# Mutating a helical minibinder against a DUF6883 protein

The surface covered by this binder belongs to a DUF6883 domain-containing protein from Cyanobacteriota. It consists of strands bearing both polar and hydrophobic side chains, bordered by charged helical residues and by loops that present an arginine and a phenylalanine.

Target sequence: MKLPNGELAEISMEKLIGYCLNPEHSRGKNQARVFRSRLGITAENAEVLRSLISQAALEGEVVQQAVTEFGQQFRVDWTIPEREETQLRTIWEISLINPNPRLISAFIK

Starting binder sequence: DEREEAAIAFFSFLARRFERARRNGPRLSPARLRRIIRGYDELHDQFVEYRGGDKTEAAYEELVRDFRAYQALLNQ

The 76-residue minibinder met this surface mainly with its second helix, with smaller contributions from the first and third. Each variant was made from, and compared with, the best design so far, called the parent sequence. All structures and binding outcomes here were computed, and none was measured.

## Glu49→Asp

In helix 2, binder Glu49 packed against and hydrogen-bonded to target Tyr19 and Ser105, and formed a salt bridge with target Arg27. The predicted outcome of Glu49→Asp, relative to the starting design, was a large loss.

The variant could not be placed reliably on the target and was dropped. Aspartate keeps the charge but is one carbon shorter, suggesting that charge alone was not enough here.

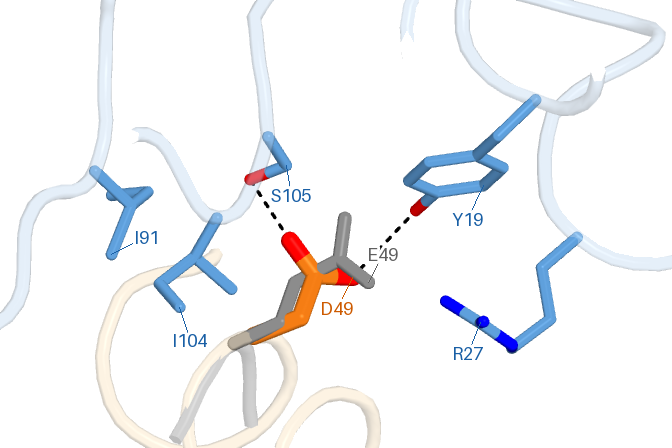
Glu49→Asp, with the old side chain in gray, the new one in orange, and target residues including Tyr19, Arg27 and Ser105 in blue. Dashes in these pictures mark polar contacts in a single prediction; some don't hold up in repeat predictions, and the text doesn't count them.

## Gly52→Met

Binder Gly52, at the end of helix 2, made only a backbone hydrogen bond to target Arg75. The model suggested that Gly52→Met left affinity higher than before.

Methionine kept that bond and lay against target Gln64, Gln65, Gln73, Phe74, Arg75 and Ile91. Its flexible, nonpolar side chain probably covered strand surface that glycine had left bare. Met52 entered the parent sequence.

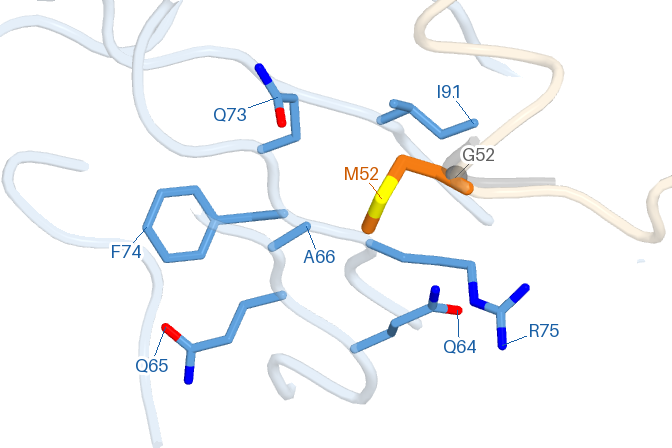
Gly52→Met among target residues including Gln64, Gln73, Arg75 and Ile91.

## Ala15→His

Binder Ala15, in helix 1, rested against target Phe70. Ala15→His was expected to leave the complex about as stable as before.

Histidine touched the same ring, apparently gaining nothing from its extra size, and alanine stayed.

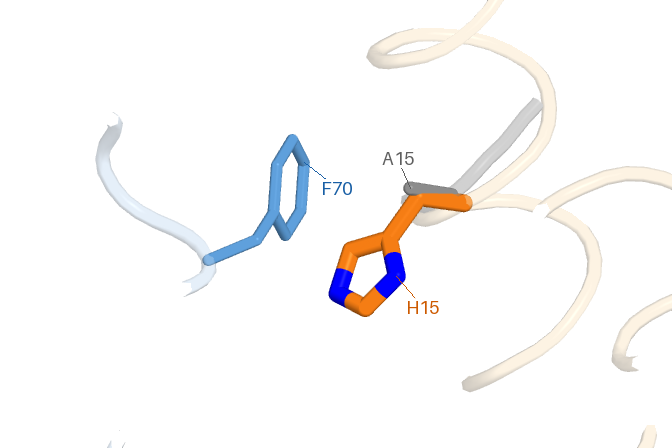
Ala15→His beside target Phe70.

## His44→Asn/Met52→Asn/Lys55→Tyr

Binder His44, in helix 2, touched and hydrogen-bonded to target Glu93. Met52 covered the target's strands, and Lys55, in the following loop, grazed target Gln64. For His44→Asn/Met52→Asn/Lys55→Tyr, the prediction was a large loss of affinity.

No dependable binding arrangement emerged, and the variant was discarded. Short, polar asparagines may have given up packing at both 44 and 52, but the three effects could not be separated.

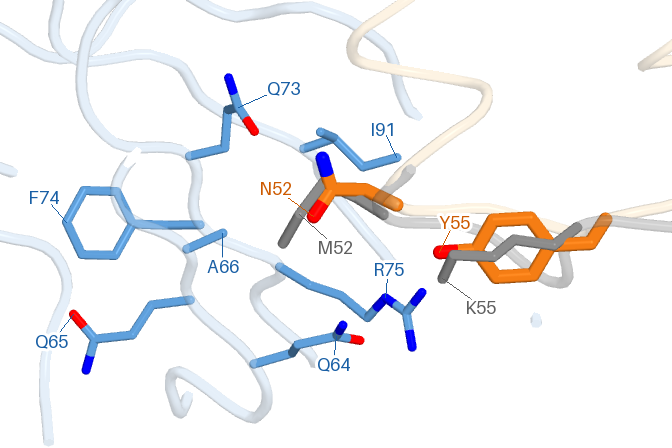
Met52→Asn/Lys55→Tyr with target residues including Gln64, Gln73, Arg75 and Ile91.

## His44→Tyr/Asp45→Leu/Glu49→Thr

These mutations replaced three polar residues of helix 2. Binder His44 bonded to target Glu93, Asp45 paired with target Lys15 and Arg102, and Glu49 reached target Tyr19, Arg27 and Ser105. Against the parent sequence, the computed outcome was a large loss.

The model found no convincing fit, and the mutations were dropped. Removing two acids that faced positive target residues was a plausible cause, although no single mutation could be blamed.

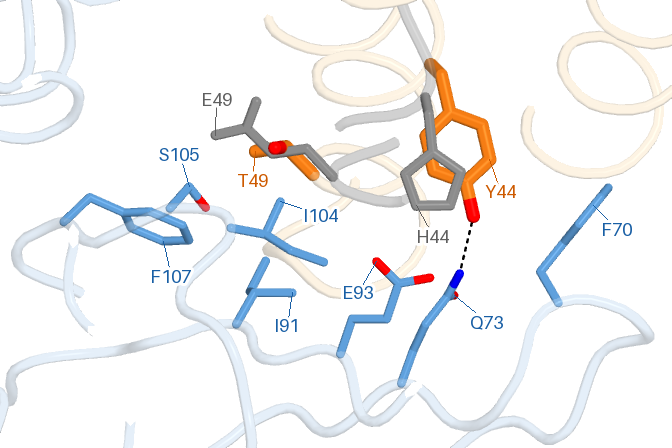
His44→Tyr/Glu49→Thr with target residues including Phe70, Glu93, Ile104 and Ser105.

## Gln46→Arg

Binder Gln46, in helix 2, leaned on target Arg27. Modelling suggested that Gln46→Arg lowered affinity.

The new arginine still touched Arg27, but brought two positive charges together. Repulsion was a likely explanation, and the neutral glutamine was retained.

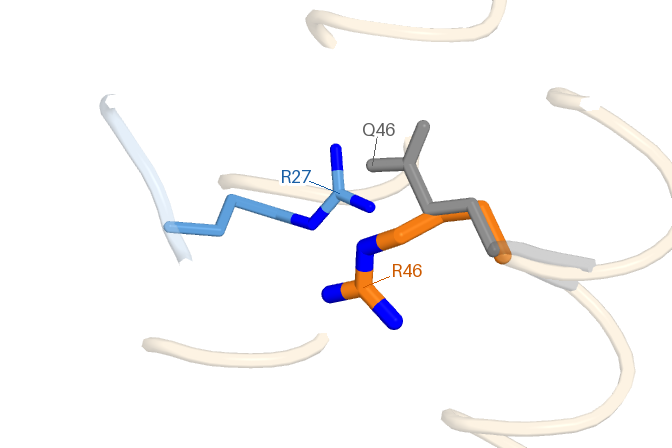
Gln46→Arg next to target Arg27.

## Asp45→Tyr

Binder Asp45 formed salt bridges with target Lys15 and Arg102 and sat against target Ile104. Asp45→Tyr was expected to weaken the complex greatly.

The binder shifted on the target. Tyrosine packed against target Lys15, Arg102 and Leu103, with hydrogen bonds involving backbone atoms to Lys15 and Leu103, while binder Asp41 picked up a salt bridge to Arg102. These contacts apparently could not replace a compact acid between two positive side chains, so Asp45 stayed.

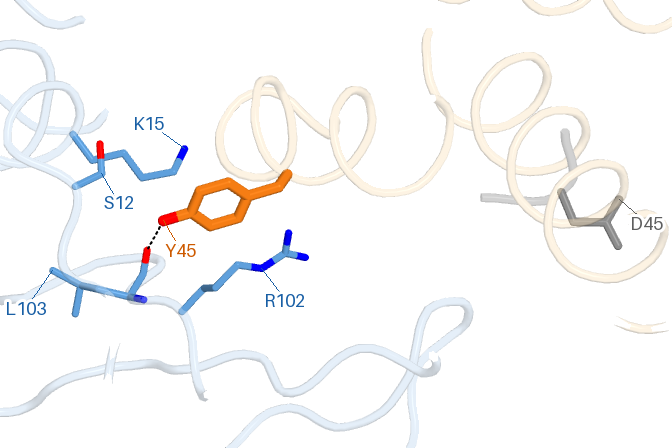
Asp45→Tyr, with the old binder laid onto the new pose, near target Ser12, Lys15, Arg102 and Leu103.

## Phe11→Met

In helix 1, binder Phe11 lay against target Phe70. The predicted outcome of Phe11→Met was a gain of affinity.

Methionine preserved the contact, and binder Phe47 now reached Phe70 as well. Replacing a rigid ring with a flexible chain may have let both helices settle around the target's phenylalanine. Met11 joined Met52 in the parent sequence.

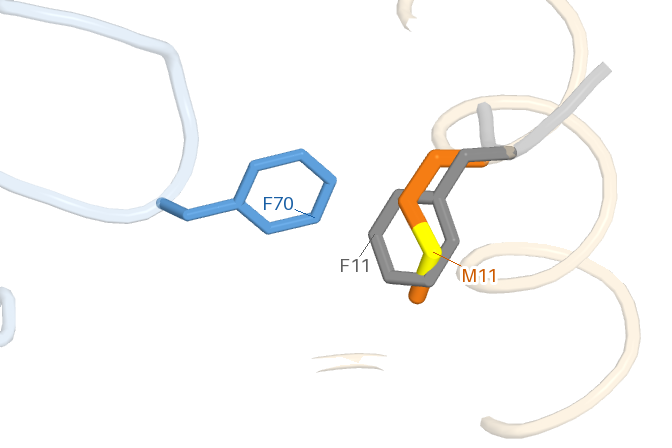
Phe11→Met beside target Phe70.

## Tyr60→Phe

Binder Tyr60, in helix 3, had no consistent contact with the target. Compared with the parent sequence, Tyr60→Phe was predicted to be a wash.

Phenylalanine found no partner either, so the missing hydroxyl probably mattered little to the interface. The mutation was not kept.

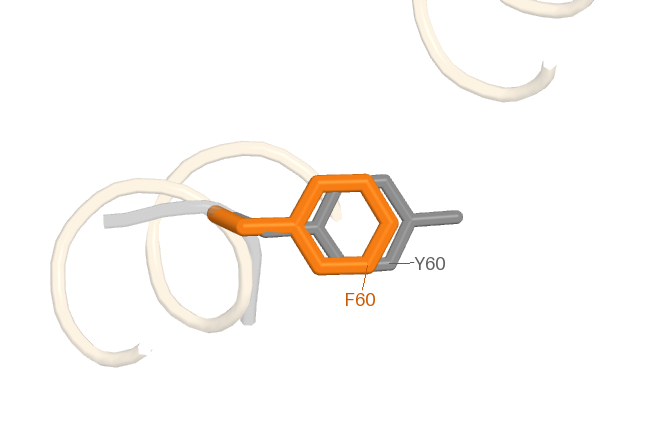
Tyr60→Phe, with no target residue close enough to be drawn.

## Asp45→Ile

This mutation replaced the binder acid that bridged target Lys15 and Arg102 with a branched hydrocarbon. The model suggested that Asp45→Ile left affinity far lower than before.

Isoleucine packed against target Tyr19 and Ile104 but could form neither salt bridge. Elsewhere, binder Glu42 gained bonds to target His25 and Arg27, while binder His44 and Glu62 lost packing contacts. As with tyrosine, nonpolar contact seemed a poor substitute for the negative charge, and Asp45 remained.

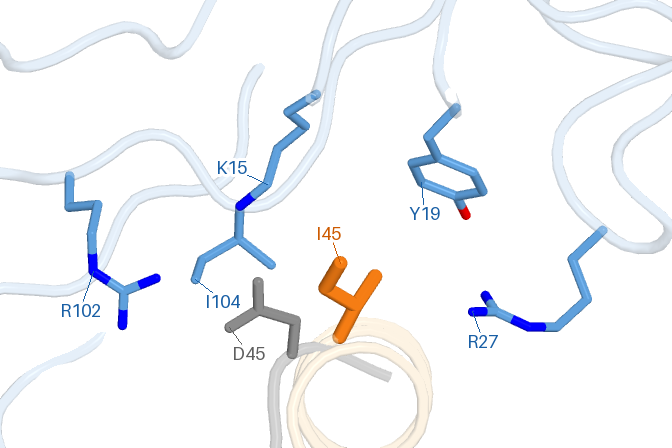
Asp45→Ile with target Lys15, Tyr19, Arg27, Arg102 and Ile104.

## Arg22→Gln

Binder Arg22, in helix 1, made no lasting contact with the target. Arg22→Gln was expected to leave the strength of the complex essentially unchanged.

Glutamine also stayed out of the interface. A salt bridge appeared between binder Arg16 and target Glu69 without evident benefit, and the parent sequence was retained.

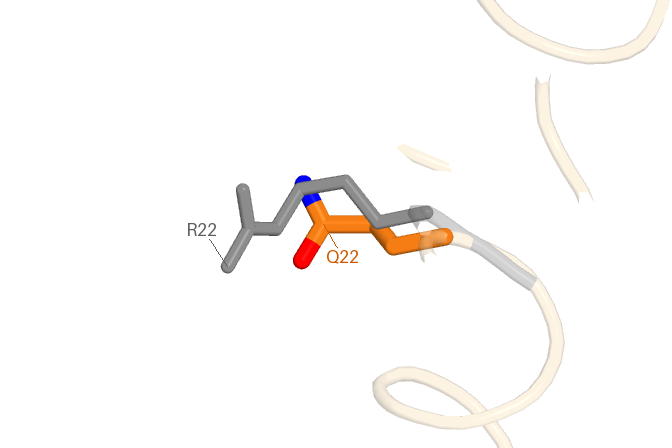
Arg22→Gln, with no target residue near enough to show.

## Glu49→Ser

In the current parent sequence, binder Glu49 hydrogen-bonded to target Tyr19, Gln31 and Ser105 and paired with target Arg27. For Glu49→Ser, the prediction was a loss of affinity.

Serine only brushed target Ile104 and Ser105, although binder Gly53 gained a backbone hydrogen bond to target Arg75. A short, neutral side chain presumably could not sustain glutamate's polar network, and the variant was set aside.

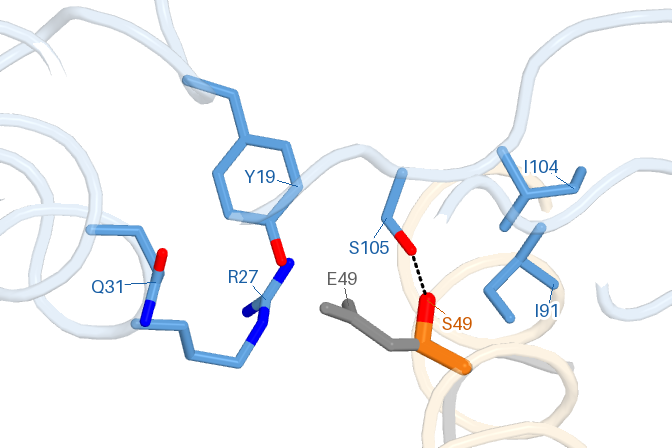
Glu49→Ser with target residues including Tyr19, Arg27, Gln31 and Ser105.

## Glu49→Gln

Glu49→Gln preserved the length with which the binder residue reached target Tyr19, Gln31 and Ser105, but removed the charge facing target Arg27. The computed outcome relative to the parent sequence was a large loss.

Glutamine hydrogen-bonded to target Tyr19 and Arg27, but the salt bridge and the bonds to Gln31 and Ser105 were gone. Together with the aspartate result, this suggested that both charge and reach mattered. The contacts did not explain why glutamine fared worse than serine. Glu49 stayed.

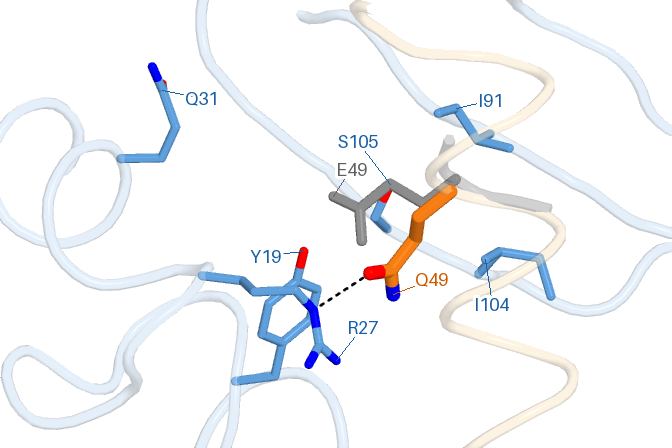
Glu49→Gln with target residues including Tyr19, Arg27, Ile104 and Ser105.

## Asp41→Gln/Arg51→Leu/Asp66→Arg

Binder Asp41 in helix 2 and Asp66 in helix 3 had no stable target partners, while Arg51 in helix 2 skimmed target Gln64, Ala66, Thr68 and Gln73. The model suggested that Asp41→Gln/Arg51→Leu/Asp66→Arg raised affinity.

Leu51 packed against target Ala66 and Gln73, and Gln41 remained unengaged. Binder Arg66 came close to the like-charged target Arg27, which lost its contact with binder Glu62. Better packing on the strands may have outweighed that repulsion, but no mutation was tested alone, so none could be credited. All three entered the parent sequence.

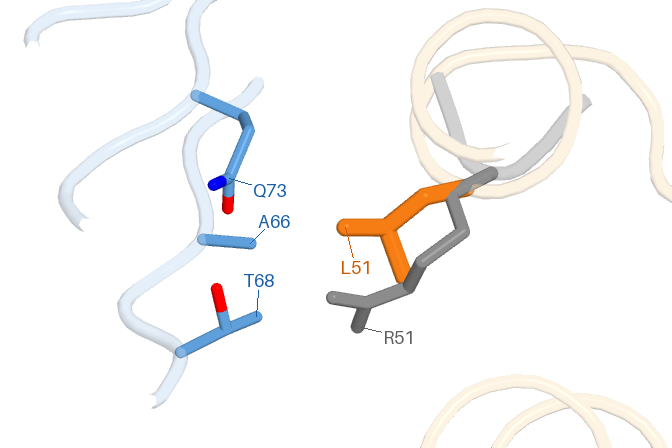
Arg51→Leu with target Ala66, Thr68 and Gln73.

## Ile8→Tyr

Binder Ile8, in helix 1, did not consistently touch the target. Ile8→Tyr was expected to leave the complex about as strong as before.

Tyrosine reached target Thr68 and Glu69 and hydrogen-bonded to the latter's backbone, while binder Leu51 lost contact with target Ala66. The gain and loss may have cancelled, and Ile8 was kept.

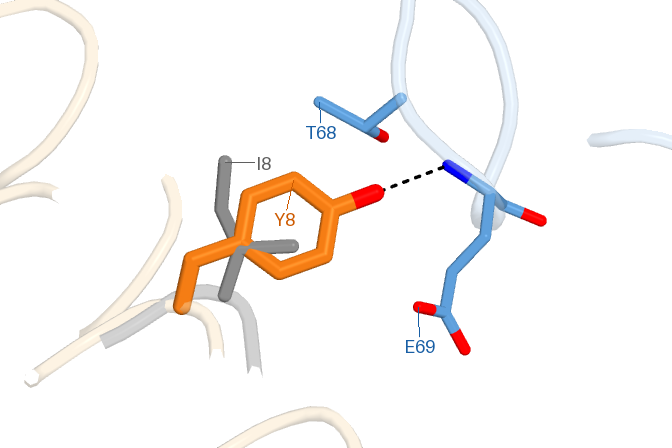
Ile8→Tyr beside target Thr68 and Glu69.

## Val48→Ile/Glu49→Asp/Asp54→Ala

In helix 2, binder Val48 sat against target Gln73 and Ile104, and Glu49 engaged target Tyr19, Arg27 and Ser105. Binder Asp54, in the loop, lightly touched target Arg75. The predicted outcome of Val48→Ile/Glu49→Asp/Asp54→Ala was a large loss of affinity.

Ile48 kept valine's partners, and Ala54 had none. Asp49 retained the hydrogen bonds and salt bridge but no longer packed against Tyr19 and Ser105, and binder Leu51 slipped off target Ala66. The shorter acid was a reasonable suspect, having fared badly alone, though the other mutations may have contributed. The variant was dropped.

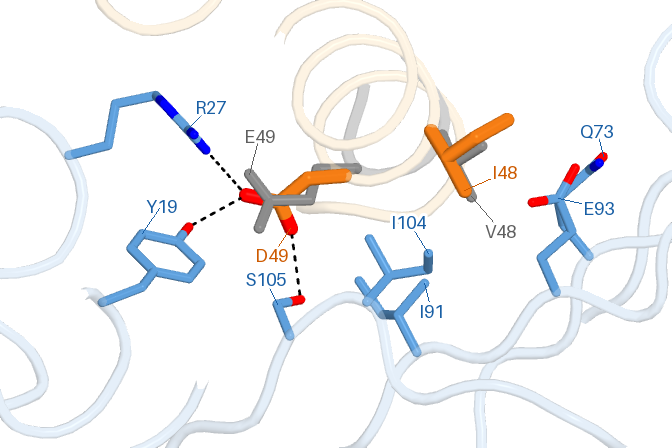
Val48→Ile/Glu49→Asp with target residues including Tyr19, Arg27, Gln73, Ile104 and Ser105.

## The final design

The best design carried Phe11→Met/Asp41→Gln/Arg51→Leu/Gly52→Met/Asp66→Arg. It was predicted to bind far better than the starting design, and its interface was modelled with confidence.

Final binder sequence: DEREEAAIAFMSFLARRFERARRNGPRLSPARLRRIIRGYQELHDQFVEYLMGDKTEAAYEELVRRFRAYQALLNQ

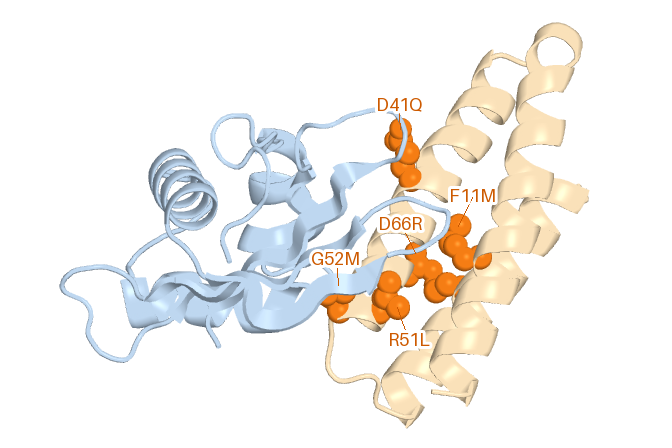
The whole final complex, with the target in pale blue, the binder in pale orange, and side chains that differ from the start as orange spheres.

## What this target wants from a binder

The predictions favored two acids on binder helix 2: aspartate at 45, between target Lys15 and Arg102, and glutamate at 49, reaching target Tyr19, Arg27 and Ser105. Every replacement tried at either position lowered predicted affinity. Nearby, binder His44 bonded to target Glu93 and binder Val48 covered target Gln73 and Ile104, although neither was mutated alone.

Around this polar center, the predictions favored nonpolar packing, with methionine at binder position 52 across the strands and methionine at 11 joining binder Ala15 and Phe47 around target Phe70. Leucine at 51 fitted the same pattern, but was tested only in combination. Mutations at binder positions 8, 15, 22 and 60 made little predicted difference, even when they added contacts.

The changes to avoid, according to the predictions, were removing either central acid, shortening the one at 49, and placing arginine at binder position 46, directly against target Arg27.